Interviewer: What is the target?

Designer: Bacterial thioredoxin, a small protein that reduces disulfide bonds. The binder is a 117-residue nanobody. All structures and binding effects here are predicted by a model, and none is an experimental result.

Interviewer: The target sequence is MAEQITDALFDAVVTKSTIPVLVDFWAPWCGPCRALGPTIDELAAEYEGRVRVVKMNVDENMATPAKFMVRSIPTIILFKNGEIVEQLSGAVPKETIAGILEAKALA

The starting nanobody is QVQLQESGGGLVQPGGSLRLSCAASGSIITLGNVGWYRQAPGKQREPVAISTADGRTKYAEPVKGRFTISRDNAQNKVYLQMNSLKPEDTAVYYCWLIDHLYYEFSWGQGTQVTVSS

A model of the two together, with the target as the first chain:
């Protein structure tokens, strides 16, 4: 299961991570976000140890979405060495996310 | 398609008060979560106060007890009452909402608040 993170934990978990981090910005009332959730959980398990896959609830965590100018949810942001290397909006297919992880996180 | 217009900013002395207003307009408006962010020169935009659709409020630590967010869903307005203002509150204040129909964030143009003697 993908870990839930908070504004307070963002720097330690994401910015200072020694491996790439994929962040799913979501909210409980957002249908497309809930539809994407199982895909994010599958990726968290499949990439364990190689890419850290986490979720952030934007209803409870307001600072980080504003910092990165998140315009809509769901939004998935891939961080590598503390920098954004890819950003996706909408409930995209697992294969699309996995392709980005292989091309931009692990290459 | 939601448009946000802030008003009520200005210059105020330390210890003073201001009330910010935000009018939301558009074809279909259902106020979900609404709030206020601020951005001081050279700093990142940061949350100040959030009012959720389910009736919760949340405040940044520096403003707790001094600022109060409120909303008027019938008139599609959001307010921020700012009391006991300090120079560190100087920033552009942005009204914000999330559209529960389209899952999109909207920000207004911002209103300048300057706290200085």
């Amino acid at each position: 299961m993908a870990e839930q993170i908070t504004d307070a934990l963002f720097d330690a978990v994401v910015t200072k991570s020694t491996i790439p981090v994929l962040v799913d910005f979501w909210a409980p009332w957002c249908g497309p976000c809930r539809a994407l959730g199982p895909t994010i959980d599958e990726l968290a398990a499949e990439y364990e140890g190689r890419v850290r896959v986490v979720k952030m609830n934007v209803d409870e965590n307001m600072a980080t979405p504003a910092k990165f100018m998140v315009r809509s949810i769901p939004t998935i942001i891939l961080f590598k060495n503390g920098e954004i290397v890819e950003q996706l909006s909408g409930a995209v297919p697992k294969e699309t996310i996995a392709g980005i992880l292989e091309a931009k996180a692990l290459a | 398609q939601v448009q946000l217009q802030e008003s009520g900013g200005g210059l105020v002395q330390p210890g003073g008060s201001l009330r910010l207003s935000c009018a939301a307009s558009g074809s279909i408006i259902t106020l979900g979560n609404v709030g206020w962010y601020r951005q001081a020169p050279g700093k990142q935009r940061e949350p100040v106060a959030i009012s959720t659709a389910d009736g919760r409020t949340k405040y940044a630590e520096p403003v707790k007890g001094r600022f109060t967010i409120s909303r008027d869903n019938a008139q599609n307005k959001v307010y921020l009452q700012m009391n006991s203002l300090k120079p560190e509150d100087t920033a552009v204040y942005y009204c914000w909402l999330i559209d529960h129909l389209y899952y999109e964030f909207s920000w207004g143009q911002g209103t300048q608040v300057t706290v200085s003697s």

Numbering runs straight along each chain, without an antibody scheme. Where is the site?

Designer: It spans the target's W29 to P32, V58 to E60, the helical M62, A63, A66 and K67, and a loop from V70 to I73. The nanobody meets it with its CDR loops and part of its framework.

Interviewer: What does K58S… in our notation, K58→S + E104→H do to the nanobody?

Designer: K58, in CDR2, hydrogen-bonds to the backbone of target E60, while E104, in CDR3, only grazes target R71 and S72. The pair is predicted to be damaging, and no reliable pose emerges. Serine may be too short for lysine's bond, though either mutation could be responsible.

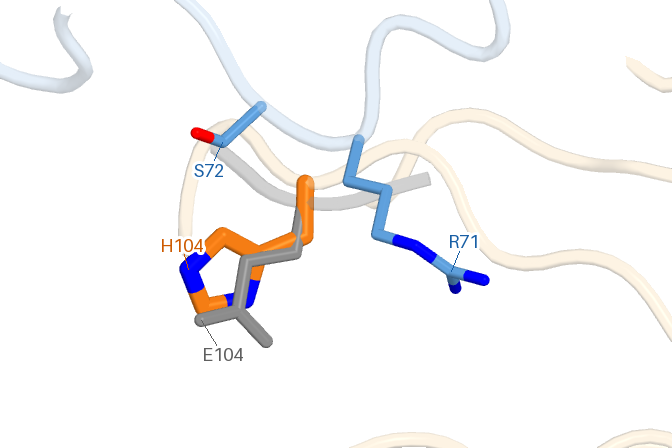
E104→H near target R71 and S72, with the old side chain gray, the new one orange and target residues blue. In every panel, a dashed line is a polar contact in that particular model; the text counts only contacts that most of the models share.

Interviewer: How about K58→V + Y103→F + F105→H?

Designer: Besides K58, this alters CDR3. Y103 lies against target W29, C30, P32 and I73, and F105 against target V58 and V70 to I73. Their backbones hydrogen-bond to those of I73 and R71, respectively. Predicted binding is weaker, with no settled pose. Histidine may suit that largely nonpolar patch less well than phenylalanine.

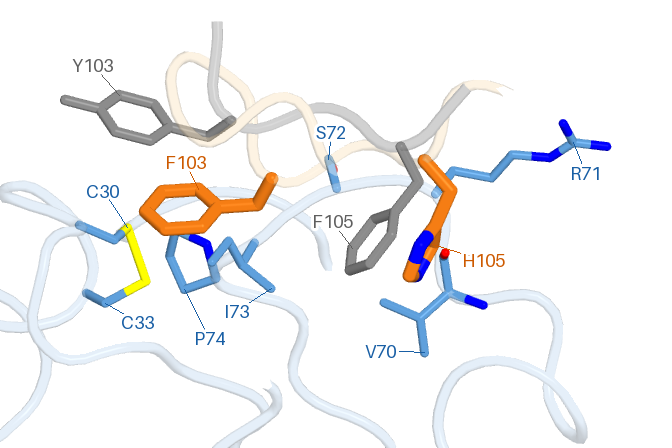
Y103→F + F105→H laid onto the earlier pose, near target C30 and V70 to P74.

Interviewer: And N33→D + R56→H + F105→H?

Designer: N33, in CDR1, hydrogen-bonds to target D59, and R56, in CDR2, forms a salt bridge with target E60. The model finds this variant less likely to bind and cannot place it confidently. Adding an acid and removing a positive charge beside those target acids plausibly compounds the change at F105.

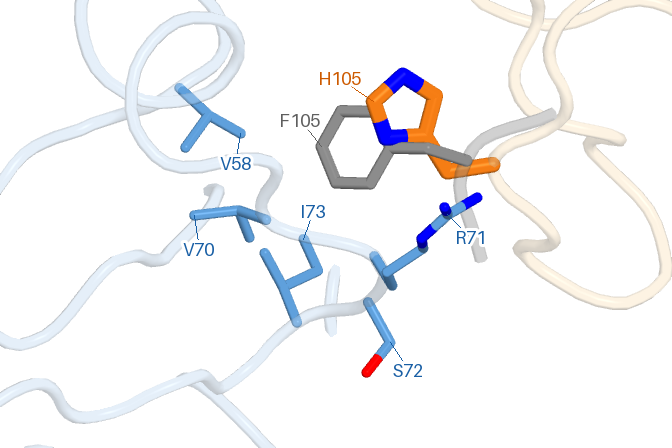
F105→H laid onto the earlier pose, beside target V58 and V70 to I73.

Interviewer: What happens with F105→G alone?

Designer: That removes the ring resting on target V58 and the V70 loop. It is predicted to be damaging, leaving the pose uncertain. Glycine can still form backbone bonds, so lost packing or added flexibility is the likely cause.

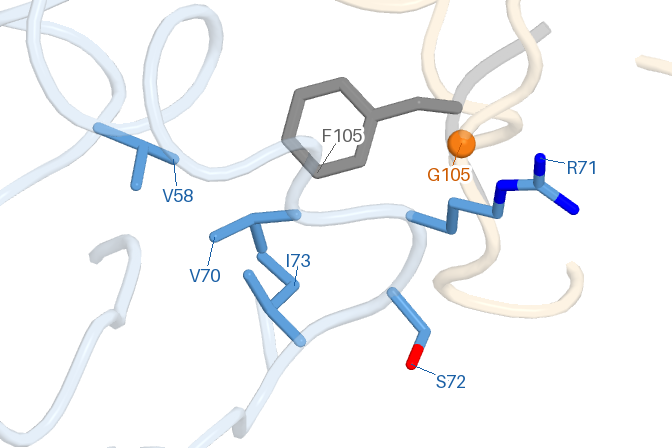
F105→G beside target V58 and V70 to I73.

Interviewer: Take I50→L + Y103→D + E104→D.

Designer: I50, in CDR2, touches target M62, Y103 covers the target's W29 patch, and E104 sits at the margin. Predicted binding weakens, without a dependable pose. I suspect the aspartate at 103, since the other substitutions are conservative.

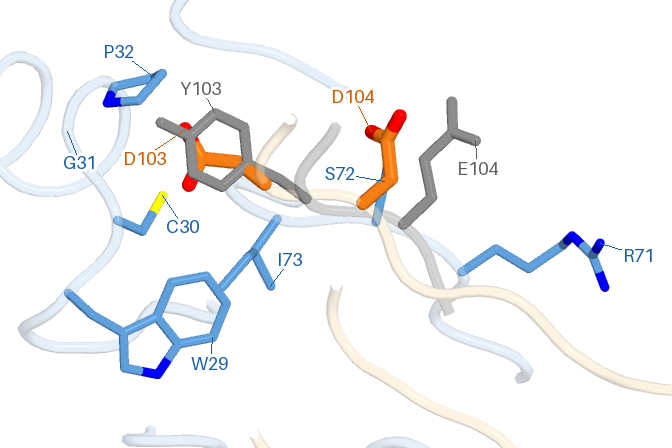
Y103→D + E104→D near target W29 to P32 and R71 to I73.

Interviewer: What about I50→V + K58→T + Y103→P?

Designer: These residues contact target M62, E60 and the W29 patch, respectively. By the model, binding is less likely, and no clear arrangement appears. Proline lacks both the aromatic ring and a backbone NH, which could upset the pairing with target I73, but the shortened CDR2 residues may also contribute.

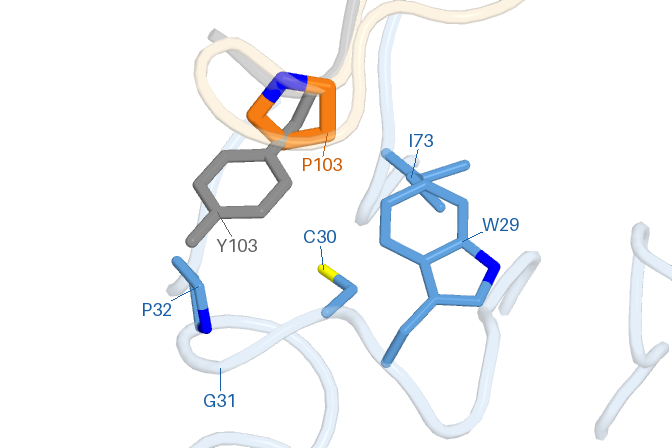
Y103→P beside target W29 to P32 and I73.

Interviewer: And Y103→D by itself?

Designer: Only the tyrosine against target W29, C30, P32 and I73 changes. That is predicted to be damaging, again with an unresolved pose. A small charged group probably covers this hydrophobic surface poorly and is costly to bury.

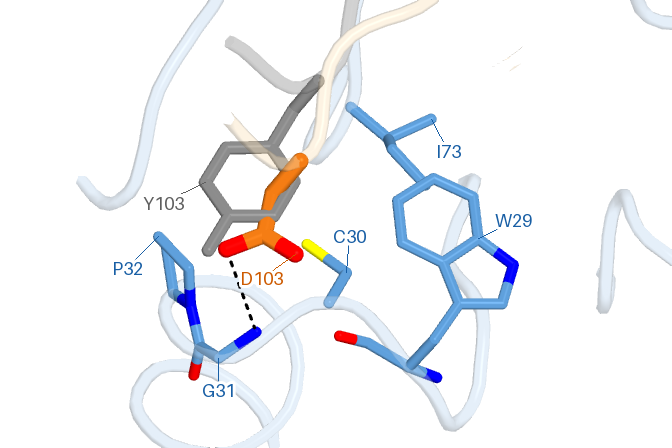
Y103→D beside target W29 to P32 and I73.

Interviewer: How does H100→N + F105→Q fare?

Designer: H100, in CDR3, leans on target W29, and F105 on the target's V70 loop. Predicted binding is weaker, and the model offers no trustworthy pose. Both rings become polar amides, which likely provide less packing surface.

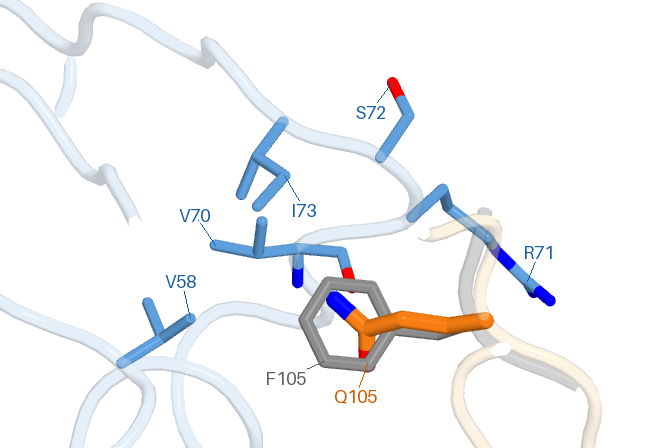
F105→Q laid onto the earlier pose, near target V58 and V70 to I73.

Interviewer: Consider I50→E + Y103→K + F105→N.

Designer: That replaces the side chains on target M62, the W29 patch and the V70 loop. The variant is less likely to bind, by the model, and its placement is unclear. Charged or polar groups presumably pay to shed water against these nonpolar surfaces.

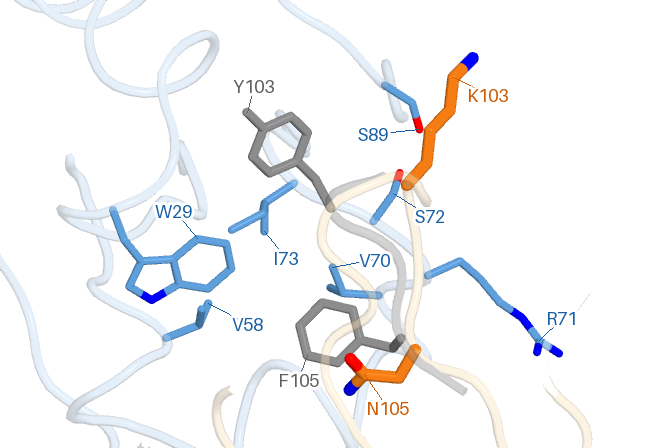
Y103→K + F105→N laid onto the earlier pose, near target W29, V58 and V70 to I73.

Interviewer: What of I98→M + F105→Y?

Designer: I98, in CDR3, contacts target W29 and I73, close to where F105 sits. The pair is predicted to be tolerated, about level with the starting design, which remains the current lead. M98 keeps those contacts. Y105 retains target V70, R71 and the backbone bond but loses V58, S72 and I73, while binder R56 gains a salt bridge to target D59. Similar side-chain chemistry may preserve enough of the fit.

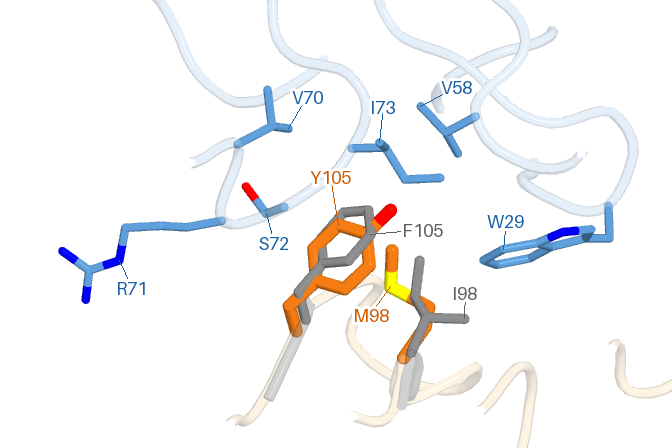
I98→M + F105→Y among target W29, V58 and V70 to I73.

Interviewer: And I98→M + Y103→F + F105→P?

Designer: All the old residues touch target I73, and F105 also bonds to the backbone of target R71. Predicted binding falls, with no convincing pose. Proline is a likely culprit, lacking the ring and the backbone NH, although Y103→F cannot be cleared.

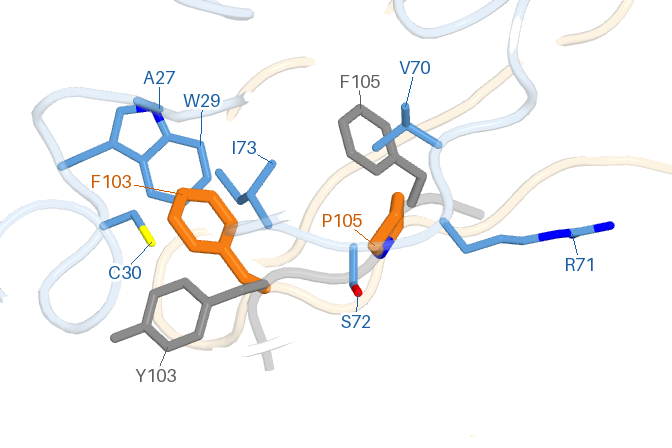
Y103→F + F105→P laid onto the earlier pose, near target W29, C30 and V70 to I73.

Interviewer: What does L31→E + I98→L do?

Designer: L31, in CDR1, has no lasting target contact, while I98 touches target W29 and I73. Predicted binding is much stronger, and this becomes the current lead. E31 stays clear of the target, and L98 keeps only W29. Binder R56 gains a salt bridge to target D59, and binder K58 settles against target M62. The nanobody may seat better, but the contacts don't explain so large a gain or say which mutation earns it.

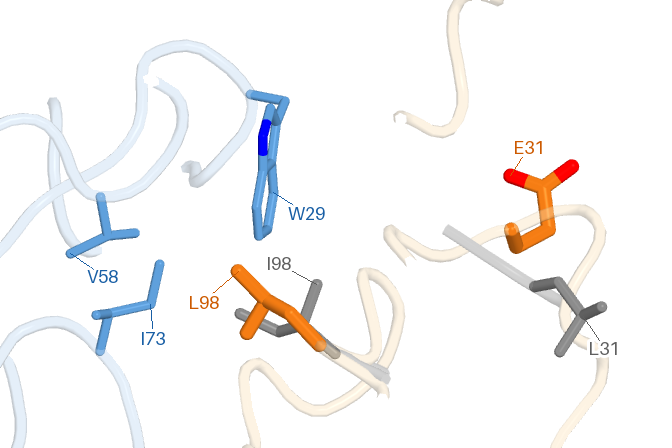
L31→E + I98→L, with target W29, V58 and I73.

Interviewer: From there, what about T52→F?

Designer: T52, in CDR2, makes no consistent contact. The mutation is predicted to be advantageous and joins the current lead. F52 rests on target D59 and M62, while binder K58 trades a salt bridge with target E60 for a bond to its backbone. The ring likely covers surface that threonine cannot reach.

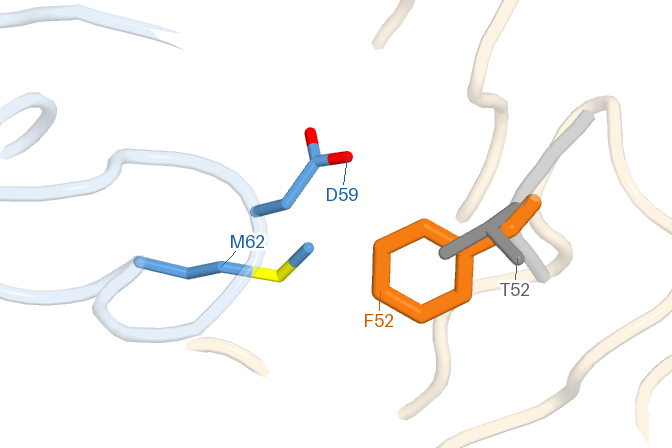
T52→F beside target D59 and M62.

Interviewer: How about R56→Y + H100→N + F105→W?

Designer: R56 now bridges to target D59 and E60, H100 touches target W29, and F105 holds the target's V70 loop. The model makes this far less likely to bind. Y56 loses contact and N100 only brushes W29. W105 keeps the old contacts and adds target P65, but the framework's Y37 lets go of target M62 and A66. The lost charge pairing may matter, and the larger ring may displace the framework.

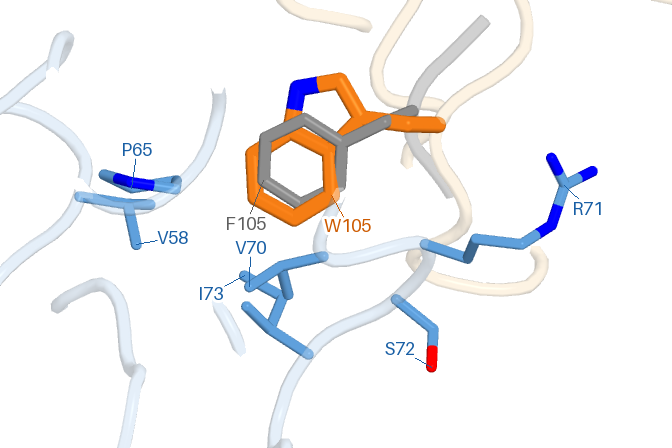
F105→W among target V58, P65 and V70 to I73.

Interviewer: And D99→N?

Designer: D99, in CDR3, just skims target W29. The change is predicted to be tolerated, with no real gain, so it is not kept. N99 is equally peripheral, and binder R56 loses its bridge to target D59. Neither that bridge nor the charge at 99 appears essential.

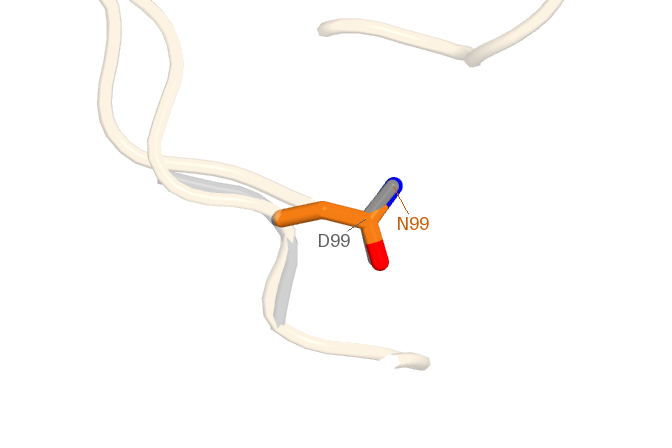
D99→N, with no target residue close enough to draw.

Interviewer: Take I50→V + F52→L + F105→K.

Designer: I50 and F52 both touch target M62, F52 also touches target D59, and F105 spans target V58 and the V70 loop. Predicted binding is much weaker. V50 keeps M62, but L52 and binder Y37 lose it. K105 retains only R71, including the backbone bond. That bond seems insufficient with so much packing gone, and lysine may also be repelled by the arginine.

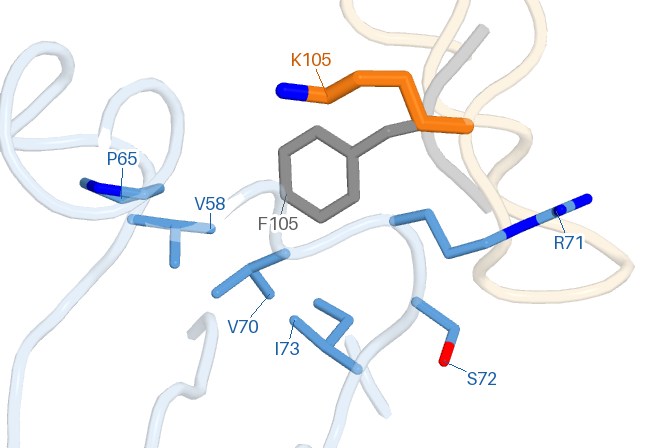
F105→K near target V58, P65 and V70 to I73.

Interviewer: What about T30→S + R56→S + K58→R?

Designer: T30, in CDR1, has no regular target contact. R56 pairs with target D59 and E60, and K58 bonds to the E60 backbone. The combination is predicted to be severely damaging. Neither serine engages, R58 hardly reaches those acids, and binder P47 and F52 lose target M62. Arginine at 58 apparently cannot replace the original charged pair.

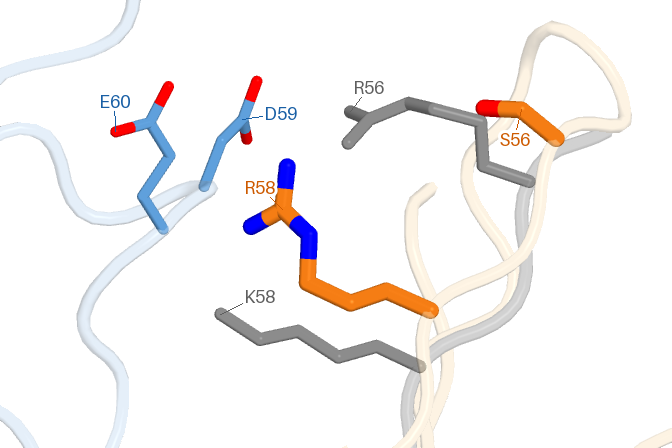
R56→S + K58→R beside target D59 and E60.

Interviewer: And K58→Y + L98→F + E104→D?

Designer: K58 holds the backbone of target E60, L98 touches target W29, and E104 is marginal. By the model, binding becomes much less likely. Y58 lies on target M62, F98 reaches target W29, V58 and I73, and D104 touches target S72. However, the bond from position 58 disappears, as does binder R56's bridge to E60. Extra packing may not repay those losses, or F98 may crowd the site.

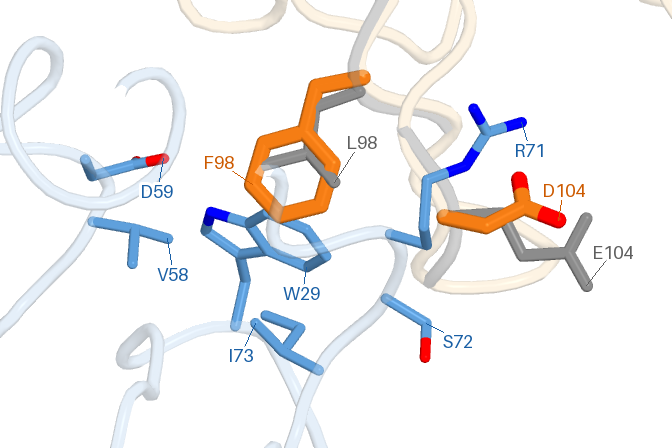
L98→F + E104→D near target W29, V58, D59 and R71 to I73.

Interviewer: How does A53→V + L101→R + Y102→L fare?

Designer: A53 is in CDR2, the others are in CDR3, and none touches the target steadily. Together they are predicted to be advantageous, giving a new current lead. The replacements make no stable contacts either, and binder R56 loses its bridge to target D59. The contacts don't explain the gain, though loop shape might.

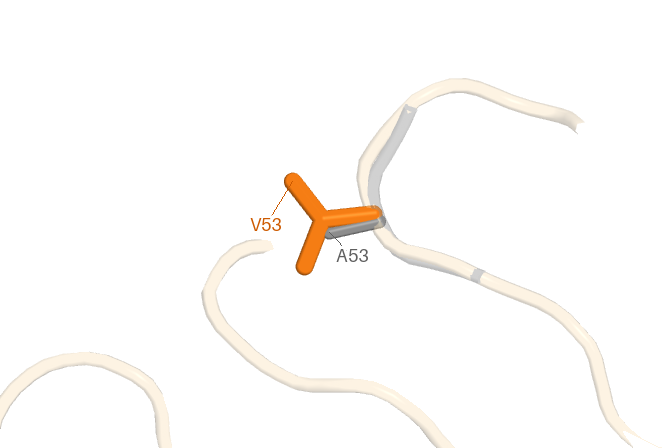
A53→V, with no target residue near enough to show.

Interviewer: Which design comes out best overall?

Designer: That one, carrying L31→E + T52→F + A53→V + I98→L + L101→R + Y102→L. Its predicted binding is far stronger than the starting design's, and its interface is modelled with confidence.

Its sequence is QVQLQESGGGLVQPGGSLRLSCAASGSIITEGNVGWYRQAPGKQREPVAISFVDGRTKYAEPVKGRFTISRDNAQNKVYLQMNSLKPEDTAVYYCWLLDHRLYEFSWGQGTQVTVSS

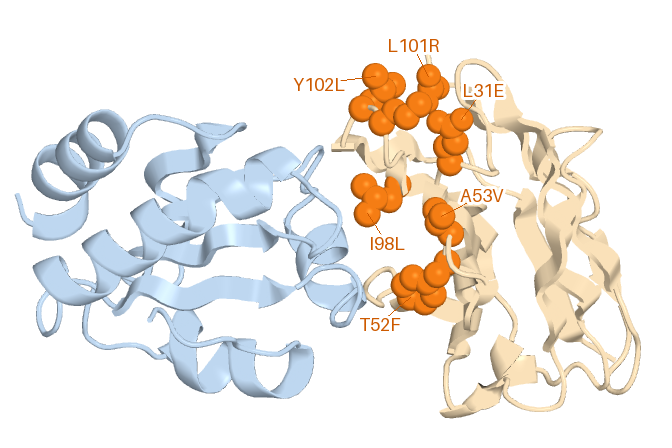
The final complex, with the target pale blue, the binder pale orange and side chains that differ from the start as orange spheres.

Interviewer: So what does this target want from a binder?

Designer: The predictions favor aromatic rings in CDR3, with Y103 over target W29, P32 and I73, and phenylalanine or perhaps tyrosine at 105 against the V70 loop, both retaining their backbone bonds. Binder L98 and H100 add cover on W29. Target M62 suits a hydrophobic surround of binder Y37, P47, I50 and F52. The target's acidic edge suits binder N33 at D59, with R56 and K58 at E60.

The predictions argue against aspartate at 103 and glycine at 105. Less conclusively, since those mutations come in groups, they also disfavor proline or other nonaromatic polar residues at either position, and replacing R56 or K58. Positions outside the interface are worth varying, but added bulk is best avoided where it costs the contacts with target E60 and M62.